Designing a nanobody against a CobW C-terminal domain

The surface this binder covers is mostly a face of beta strands, with loops at its margin, where aromatic and small residues lie among polar and charged ones. It belongs to a CobW C-terminal domain-containing protein from Bacillota. All structures and binding effects described here are computed, and none has been measured in an experiment.

Target sequence: MHEAAVSRTVELRPPHPLSAGELEGIVSRLLLRLAEGLSIKGVVPGHIKAFVAEGEPYAAFSCTKPGKVVTRASKDWSGSVFLKPSLSLNVVVFGPAKDEVENLVEKCLVDLPQ

Starting nanobody (126 residues): QVQLVESGGGLVQAGGSLRLSCAVSGRIPSTREMGWFRQAPGKEREFVATIMLALGETLYADSVKGRFTISRDTAKNMVFLQMNSLKIEDTALYYCAVLKFLFWVEEYKESDVEYWGQGTQVTVSS

Predicted complex (target, then binder):
């Protein structure tokens, strides 16, 4: 069984500054869409992770099954406002072909604020 | 301005150990990776190890897994490379590096680096 690993880094360009809660919502929706598209029998056969930051505030997100995103954030995250945060996404799954994973990732990234 | 100063290189017999240090002058966001690259005579500079400063996650080149350990001291603004079970093939100029905002890359390249150190020589003899 072969591993497919896809990573992408993008800068988000929202039309207005985002609160931490708003940014968490955007990133969690991204990971949940990927998890839905990649899950087998209710689990992701691998991992879906994101690291999001603008300067010092950061949050790490992970998802191994549809419906649940785990977030770990820096102390200053919840009080911060985000103008052009950077997002790095890592998807590692066993089973699907790499080009299938790449296509799904690109499809999901299209919906992020530009 | 950011400057990186490596230390701890030298001559060591095969099977021995060395610990490299990298001191950071200036301010680097804790959201970056730092790491080590090396260049053996007549070869291209290659990735050795990285560490995410914020999360502490590490990555190693296959050639050094199990023998080298990267670590950080965020209070002292330093990164270290512990090199054990050294081989003649580990002989190289070792560079400290600060990476661009880029994570989980399967194959790190020189173009992924934002700041380089001057390098410290490690020579492994038989």
């Amino acid at each position: 069984m072969h591993e497919a690993a896809v990573s992408r880094t993008v800068e988000l360009r929202p039309p207005h500054p985002l609160s931490a809660g708003e940014l968490e919502g955007i990133v969690s929706r991204l990971l949940l869409r990927l998890a839905e598209g990649l899950s087998i029998k209710g689990v992701v056969p691998g991992h879906i992770k994101a690291f999001v930051a603008e300067g010092e505030p950061y949050a790490a997100f992970s998802c191994t099954k549809p419906g649940k995103v785990v977030t770990r954030a820096s102390k200053d995250w919840s009080g911060s406002v985000f103008l052009k945060p950077s997002l790095s996404l890592n998807v590692v799954v066993f089973g699907p072909a790499k080009d299938e994973v790449e296509n799904l990732v690109e499809k999901c990234l299209v919906d992020l604020p530009q | 301005q950011v400057q990186l100063v490596e230390s701890g290189g030298g001559l060591v017999q095969a099977g021995g150990s060395l610990r490299l240090s990298c001191a950071v002058s200036g301010r680097i966001p804790s959201t970056r990776e730092m790491g080590w690259f090396r260049q053996a005579p007549g070869k291209e500079r290659e990735f050795v190890a990285t560490i995410m400063l914020a999360l502490g996650e590490t990555l190693y080149a296959d050639s050094v897994k199990g023998r080298f350990t990267i670590s950080r001291d965020t209070a002292k603004n330093m990164v270290f490379l512990q090199m054990n079970s050294l081989k003649i093939e580990d002989t190289a100029l070792y560079y400290c590096a600060v990476l661009k905002f880029l994570f989980w890359v399967e194959e790190y390249k020189e173009s992924d680096v934002e700041y380089w150190g001057q390098g410290t020589q490690v020579t492994v003899s038989s």

Numbering runs sequentially along each chain and follows no antibody scheme. Every mutation is in the binder, in one of its complementarity-determining loops (CDRs). Each mutant is made from the current lead and compared with it, beginning with the starting nanobody.

How does L55G affect the binder's recognition of the target? Prediction: recognition suffers greatly. In CDR2, L55 rests against target F51 and A60, whereas the glycine mutant has no reliable modelled pose. Glycine removes the side chain and loosens the backbone, and either effect could be responsible.

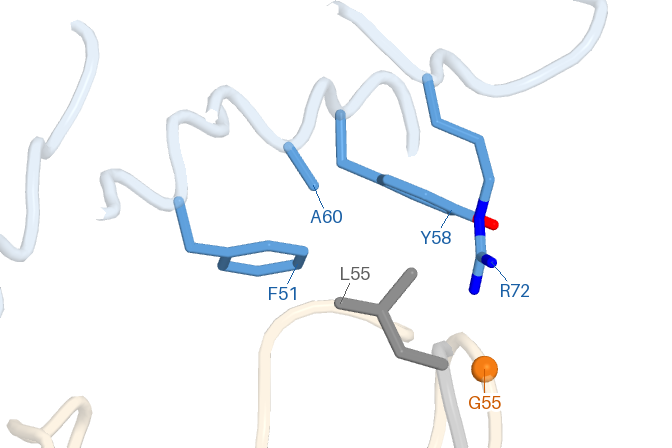
L55G overlaid on the lead's pose near target F51 and A60, with the old side chain gray, the new one orange and target residues blue, as in all close-ups. Only one of the repeated predictions is pictured each time, with dashes for its possible hydrogen bonds; the text counts only contacts that most of the models share.

Would F101T disrupt binding? Prediction: yes, binding is weakened. The CDR3 phenylalanine lies across target T9, F51, A53 and S86, while threonine only grazes T9 and S86. Binder L102 picks up contact with T9, but binder S30 loses its hydrogen bonds to target E56. A small polar side chain probably cannot fill the space the ring occupies.

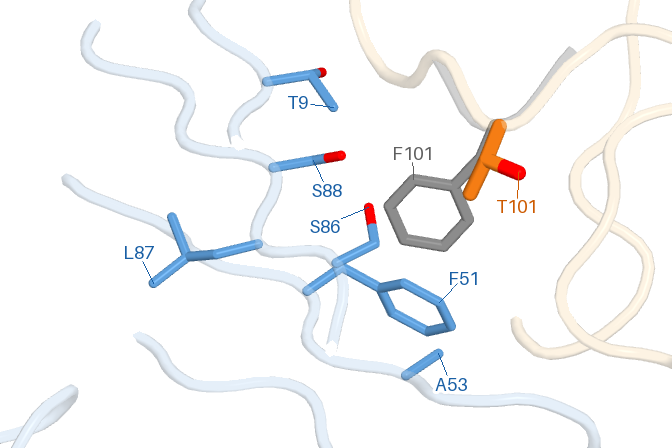
F101T beside target T9, F51, A53 and S86.

If W104H is made, is the binder stronger or weaker? Prediction: much weaker. This CDR3 tryptophan spreads over target K49, A50, F51, S88, L89 and N90, and its backbone hydrogen-bonds to S7. Histidine keeps only N90, through packing and a backbone hydrogen bond. Although binder E57 gains a salt bridge to target R72, the smaller, more polar ring appears to leave too much surface uncovered.

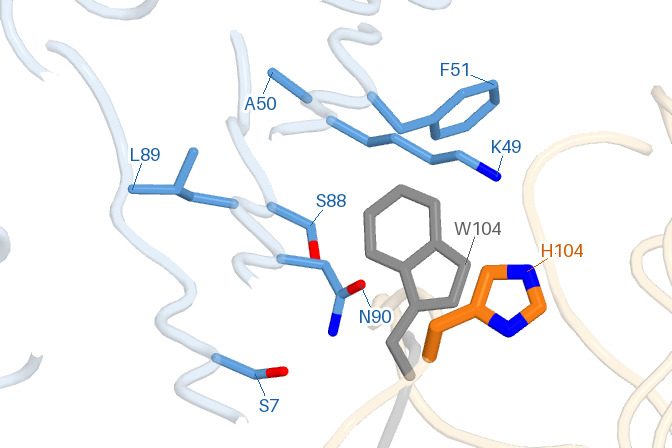
W104H among target K49, F51, S88 and N90.

Does F101L retain, exceed or fall short of the current lead's binding? Prediction: it falls short. Leucine still meets target S86 but gives up T9, F51 and A53. Since it too is hydrophobic, the loss suggests that the reach and flat shape of phenylalanine matter.

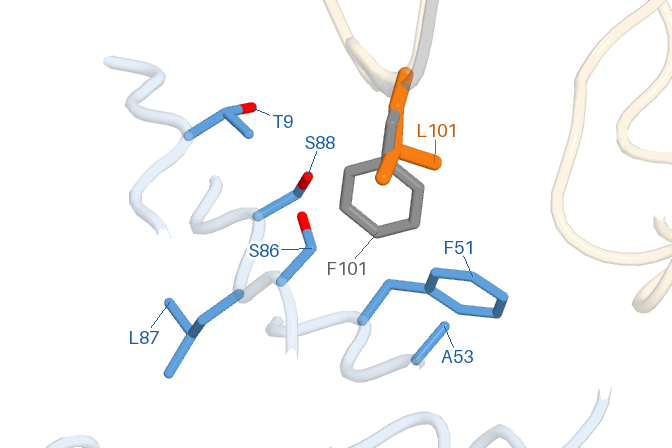
F101L beside target T9, F51, A53 and S86.

Does L55W compromise binding? Prediction: yes, severely. Leucine's packing against target F51 and A60 gives way to a complex that cannot be modelled with confidence. As both glycine and tryptophan fare poorly, the site may need a side chain of intermediate size.

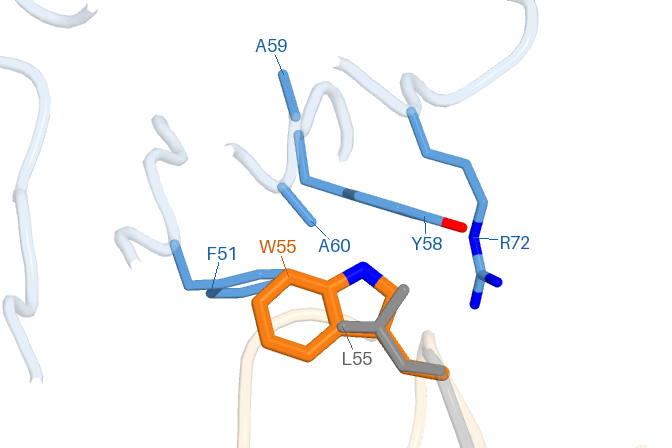
L55W overlaid on the lead's pose near target F51, Y58 and A60.

What does W104E do to recognition? Prediction: recognition suffers badly, and no dependable pose emerges. Glutamate puts a charge where the indole covers target F51 and its neighbours. Like the histidine mutant, this points to a need for a broad, largely nonpolar side chain.

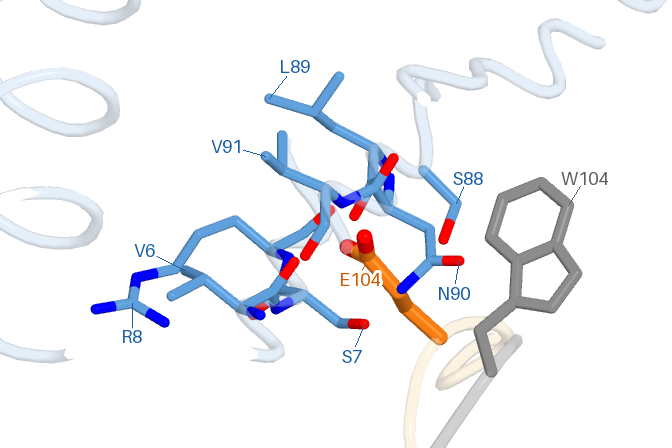
W104E overlaid on the lead's pose near target S7, S88 and N90.

Would S30H disrupt binding? Prediction: yes, heavily. In CDR1, S30 hydrogen-bonds to target loop residue E56 through both its backbone and its side chain. With histidine, the binder's placement becomes uncertain. The ring may be too bulky here, though there are no trustworthy new contacts to confirm it.

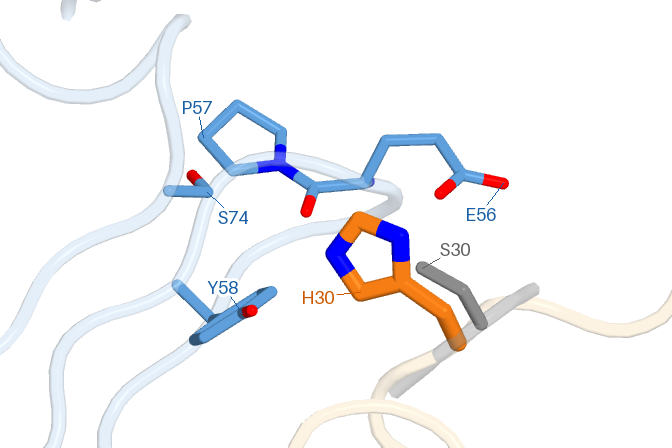
S30H overlaid on the lead's pose near target E56 and Y58.

Does L55Y give a stronger or weaker binder? Prediction: far weaker, again without a credible pose. Tyrosine, like tryptophan, brings a rigid ring to the spot where leucine meets target F51 and A60. This supports the inference that a medium-sized aliphatic side chain fits best.

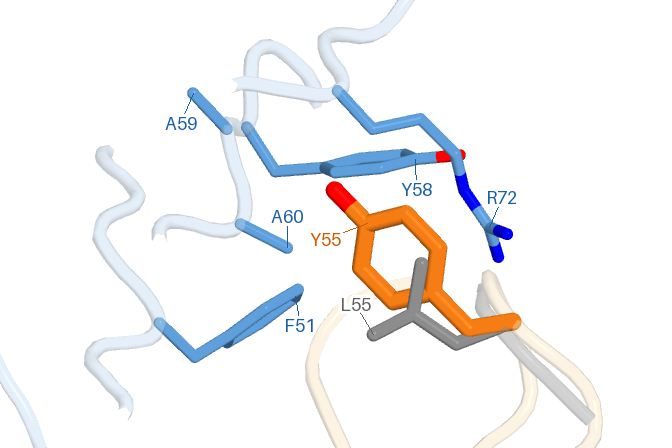
L55Y overlaid on the lead's pose near target F51, Y58 and A60.

Does E106L retain, exceed or fall short of the current lead's binding? Prediction: it exceeds it. The CDR3 glutamate only brushes target A5 and K98, whereas leucine settles against E3 and V92. Trading a little-used charge for nonpolar contact with valine plausibly helps, and avoids placing an acid near target E3.

The rest of the interface adjusts too. The backbones of binder A54 and F101 gain hydrogen bonds to target Y58 and T9 respectively, and binder E57 pairs with target R72. Meanwhile, CDR1 loses its hydrogen bonds to target G55 and E56. The E106L mutant becomes the current lead.

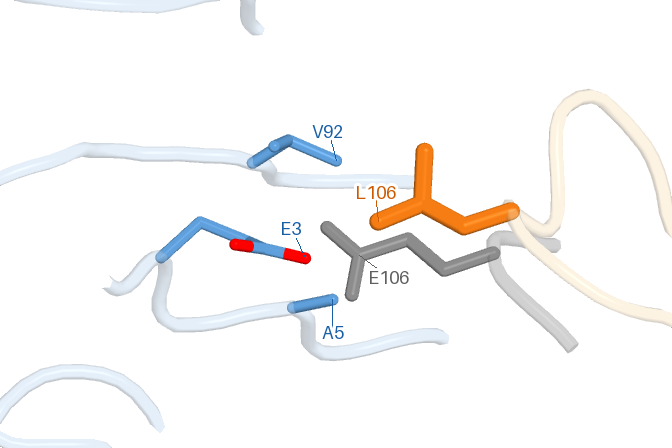
E106L near target E3, A5 and V92, with the old binder overlaid on the new pose.

Does T31I compromise binding? Prediction: yes, greatly. In CDR1, T31 nestles against target F51, A53 and Y58, but the isoleucine mutant cannot be placed reliably. Extra bulk or the missing hydroxyl could explain this, so a nonpolar neighbourhood does not guarantee that a greasier residue will fit.

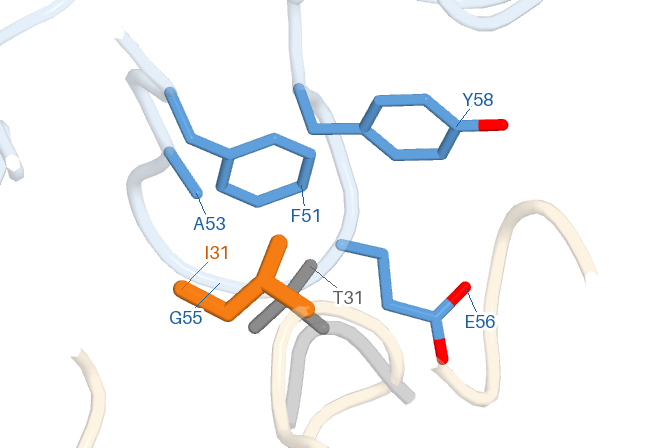
T31I overlaid on the lead's pose near target F51, A53 and Y58.

How does F101Y affect recognition? Prediction: recognition drops sharply, leaving no convincing pose. In the current lead, F101 contacts target F51, A53, S86, L87 and S88, with a backbone hydrogen bond to T9. Tyrosine adds only a hydroxyl, which suggests that the site lacks either room or a polar partner for it.

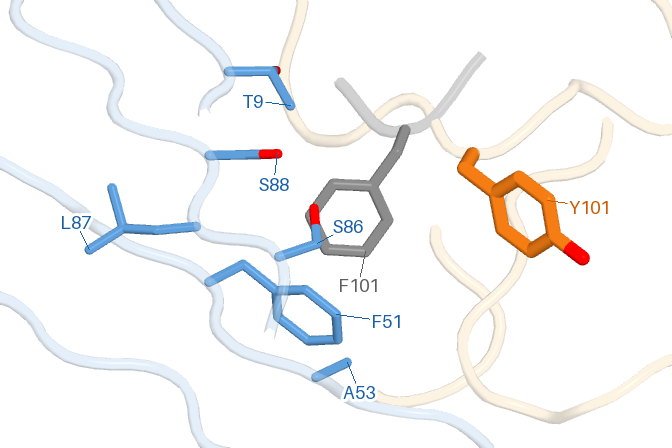
F101Y among target T9, F51, A53, S86 and L87.

Would V105L disrupt binding? Prediction: yes, markedly. This CDR3 valine only skims target S7 and N90, and leucine skims just S7. That small difference does not explain the result. Elsewhere, binder F101 loses its packing on target F51 and its hydrogen bond to T9, and binder E57 switches from target R72 to K49. Valine may therefore help hold the loop in shape.

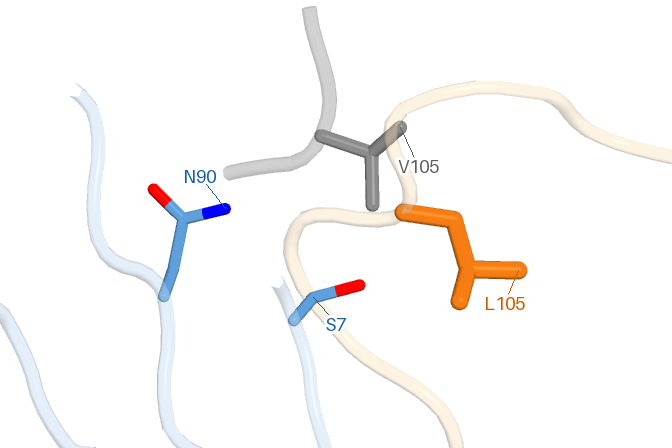
V105L beside target S7 and N90.

If F101L is made again, now alongside E106L, is the binder stronger or weaker? Prediction: much weaker. The ring's contacts, from target F51 and A53 across to S88, are replaced by no clear pose at all. The improvement at position 106 does not seem to make phenylalanine dispensable.

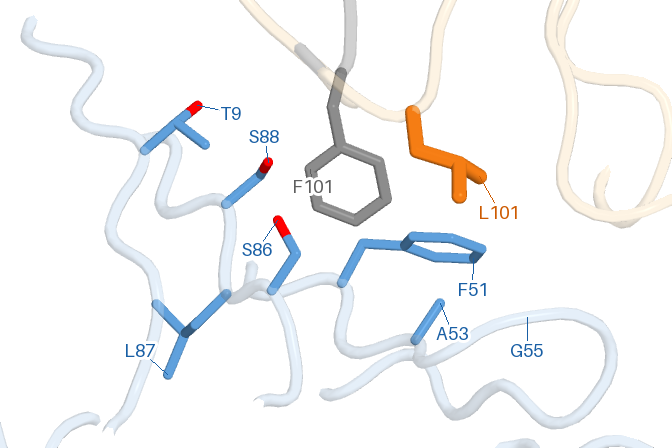
F101L among target F51, A53, S86 and S88.

Does S30T retain, exceed or fall short of the current lead's binding? Prediction: it roughly retains it. Serine now has only glancing contact with target E56, and threonine restores a hydrogen bond to it. Such a bond at the edge of the interface may add little, since water competes for it. The current lead keeps S30.

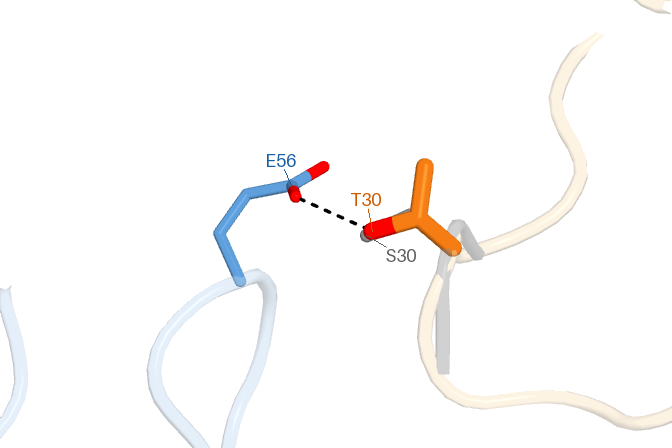
S30T beside target E56.

Does A54L compromise binding? Prediction: yes, severely. In CDR2, A54 sits against target Y58 and hydrogen-bonds to it through the backbone. The leucine mutant yields no trustworthy pose, perhaps because its longer side chain prevents that close approach.

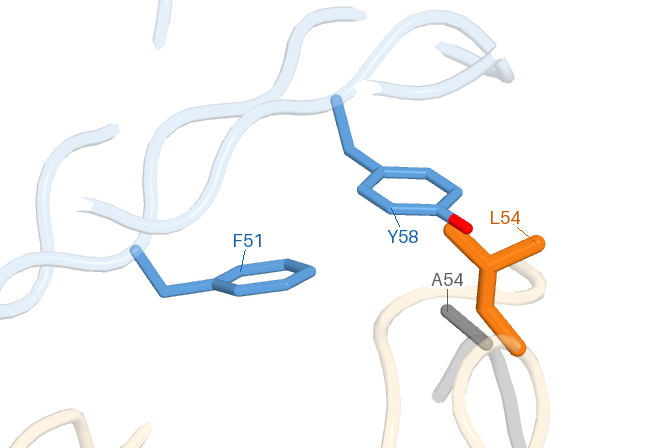
A54L overlaid on the lead's pose near target F51 and Y58.

What does A54P do to recognition? Prediction: recognition improves. Proline keeps both the packing and the backbone hydrogen bond with target Y58, and it also reaches F51. Binder L55 loses contact with F51, and binder F103 stops packing against target S88. Proline's compact ring probably suits the aromatic pair better than a protruding leucine, and it may also stiffen CDR2. This mutant, which retains E106L, becomes the current lead.

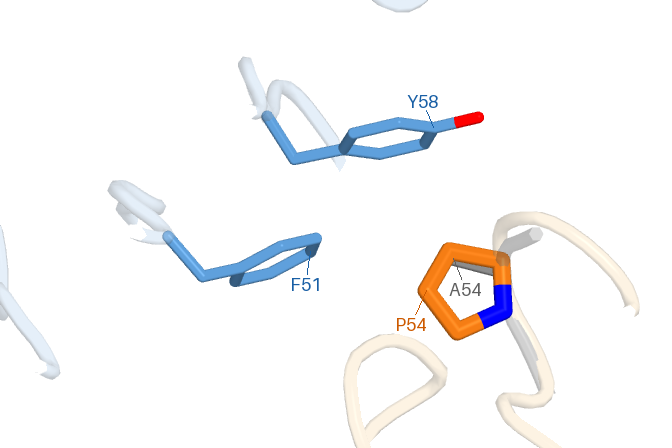
A54P beside target F51 and Y58.

Would L102I disrupt binding? Prediction: yes, greatly. The CDR3 leucine makes only faint contact with target T9 and S88, while isoleucine forms backbone hydrogen bonds to both and packs against F51. However, binder P54 and F101 lose their backbone hydrogen bonds to target Y58 and T9, and binder E57 loses its salt bridge to target R72. Branching next to the backbone may shift the loop, but with gains as well as losses, the contacts do not settle the cause.

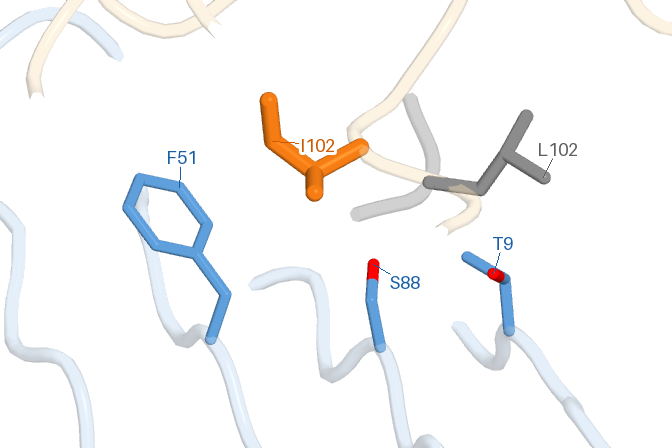
L102I beside target T9, F51 and S88.

The best design overall carries A54P and E106L. It is predicted to bind far better than the starting nanobody, and its interface is modelled with confidence.

Final sequence: QVQLVESGGGLVQAGGSLRLSCAVSGRIPSTREMGWFRQAPGKEREFVATIMLPLGETLYADSVKGRFTISRDTAKNMVFLQMNSLKIEDTALYYCAVLKFLFWVLEYKESDVEYWGQGTQVTVSS

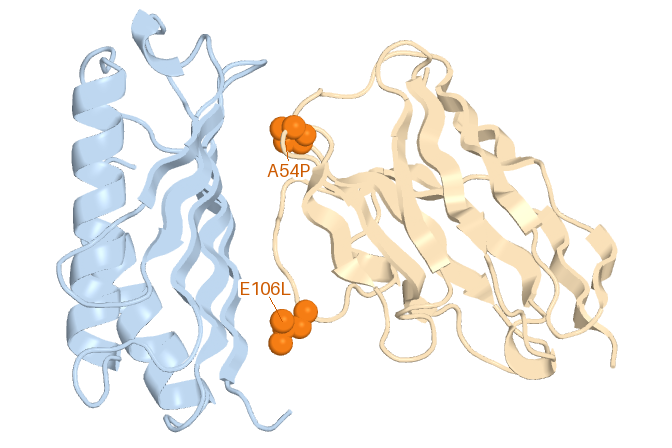
The final complex, with the target pale blue, the binder pale orange and the side chains that differ from the start as orange spheres.

For this target, the predictions favor close nonpolar packing around its F51, which binder T31, M52, P54, F101, F103 and W104 all touch. They favor phenylalanine at 101 and tryptophan at 104 to cover the strands, threonine at 31, compact proline at 54 and medium-sized leucine at 55 against target Y58, and leucine at 106 against target V92. Backbone hydrogen bonds to target T9, Y58 and S88, and the salt bridge from binder E57 to target R72, complete the modelled interface.

The predictions argue against smaller side chains at 101 or 104, a hydroxyl on the ring at 101, glycine or large aromatics at 55, and longer side chains at 31 or 54. Position 30 accepts serine or threonine but not histidine. They also favor keeping L102 and V105, where even conservative mutations are costly although these residues make little contact with the target.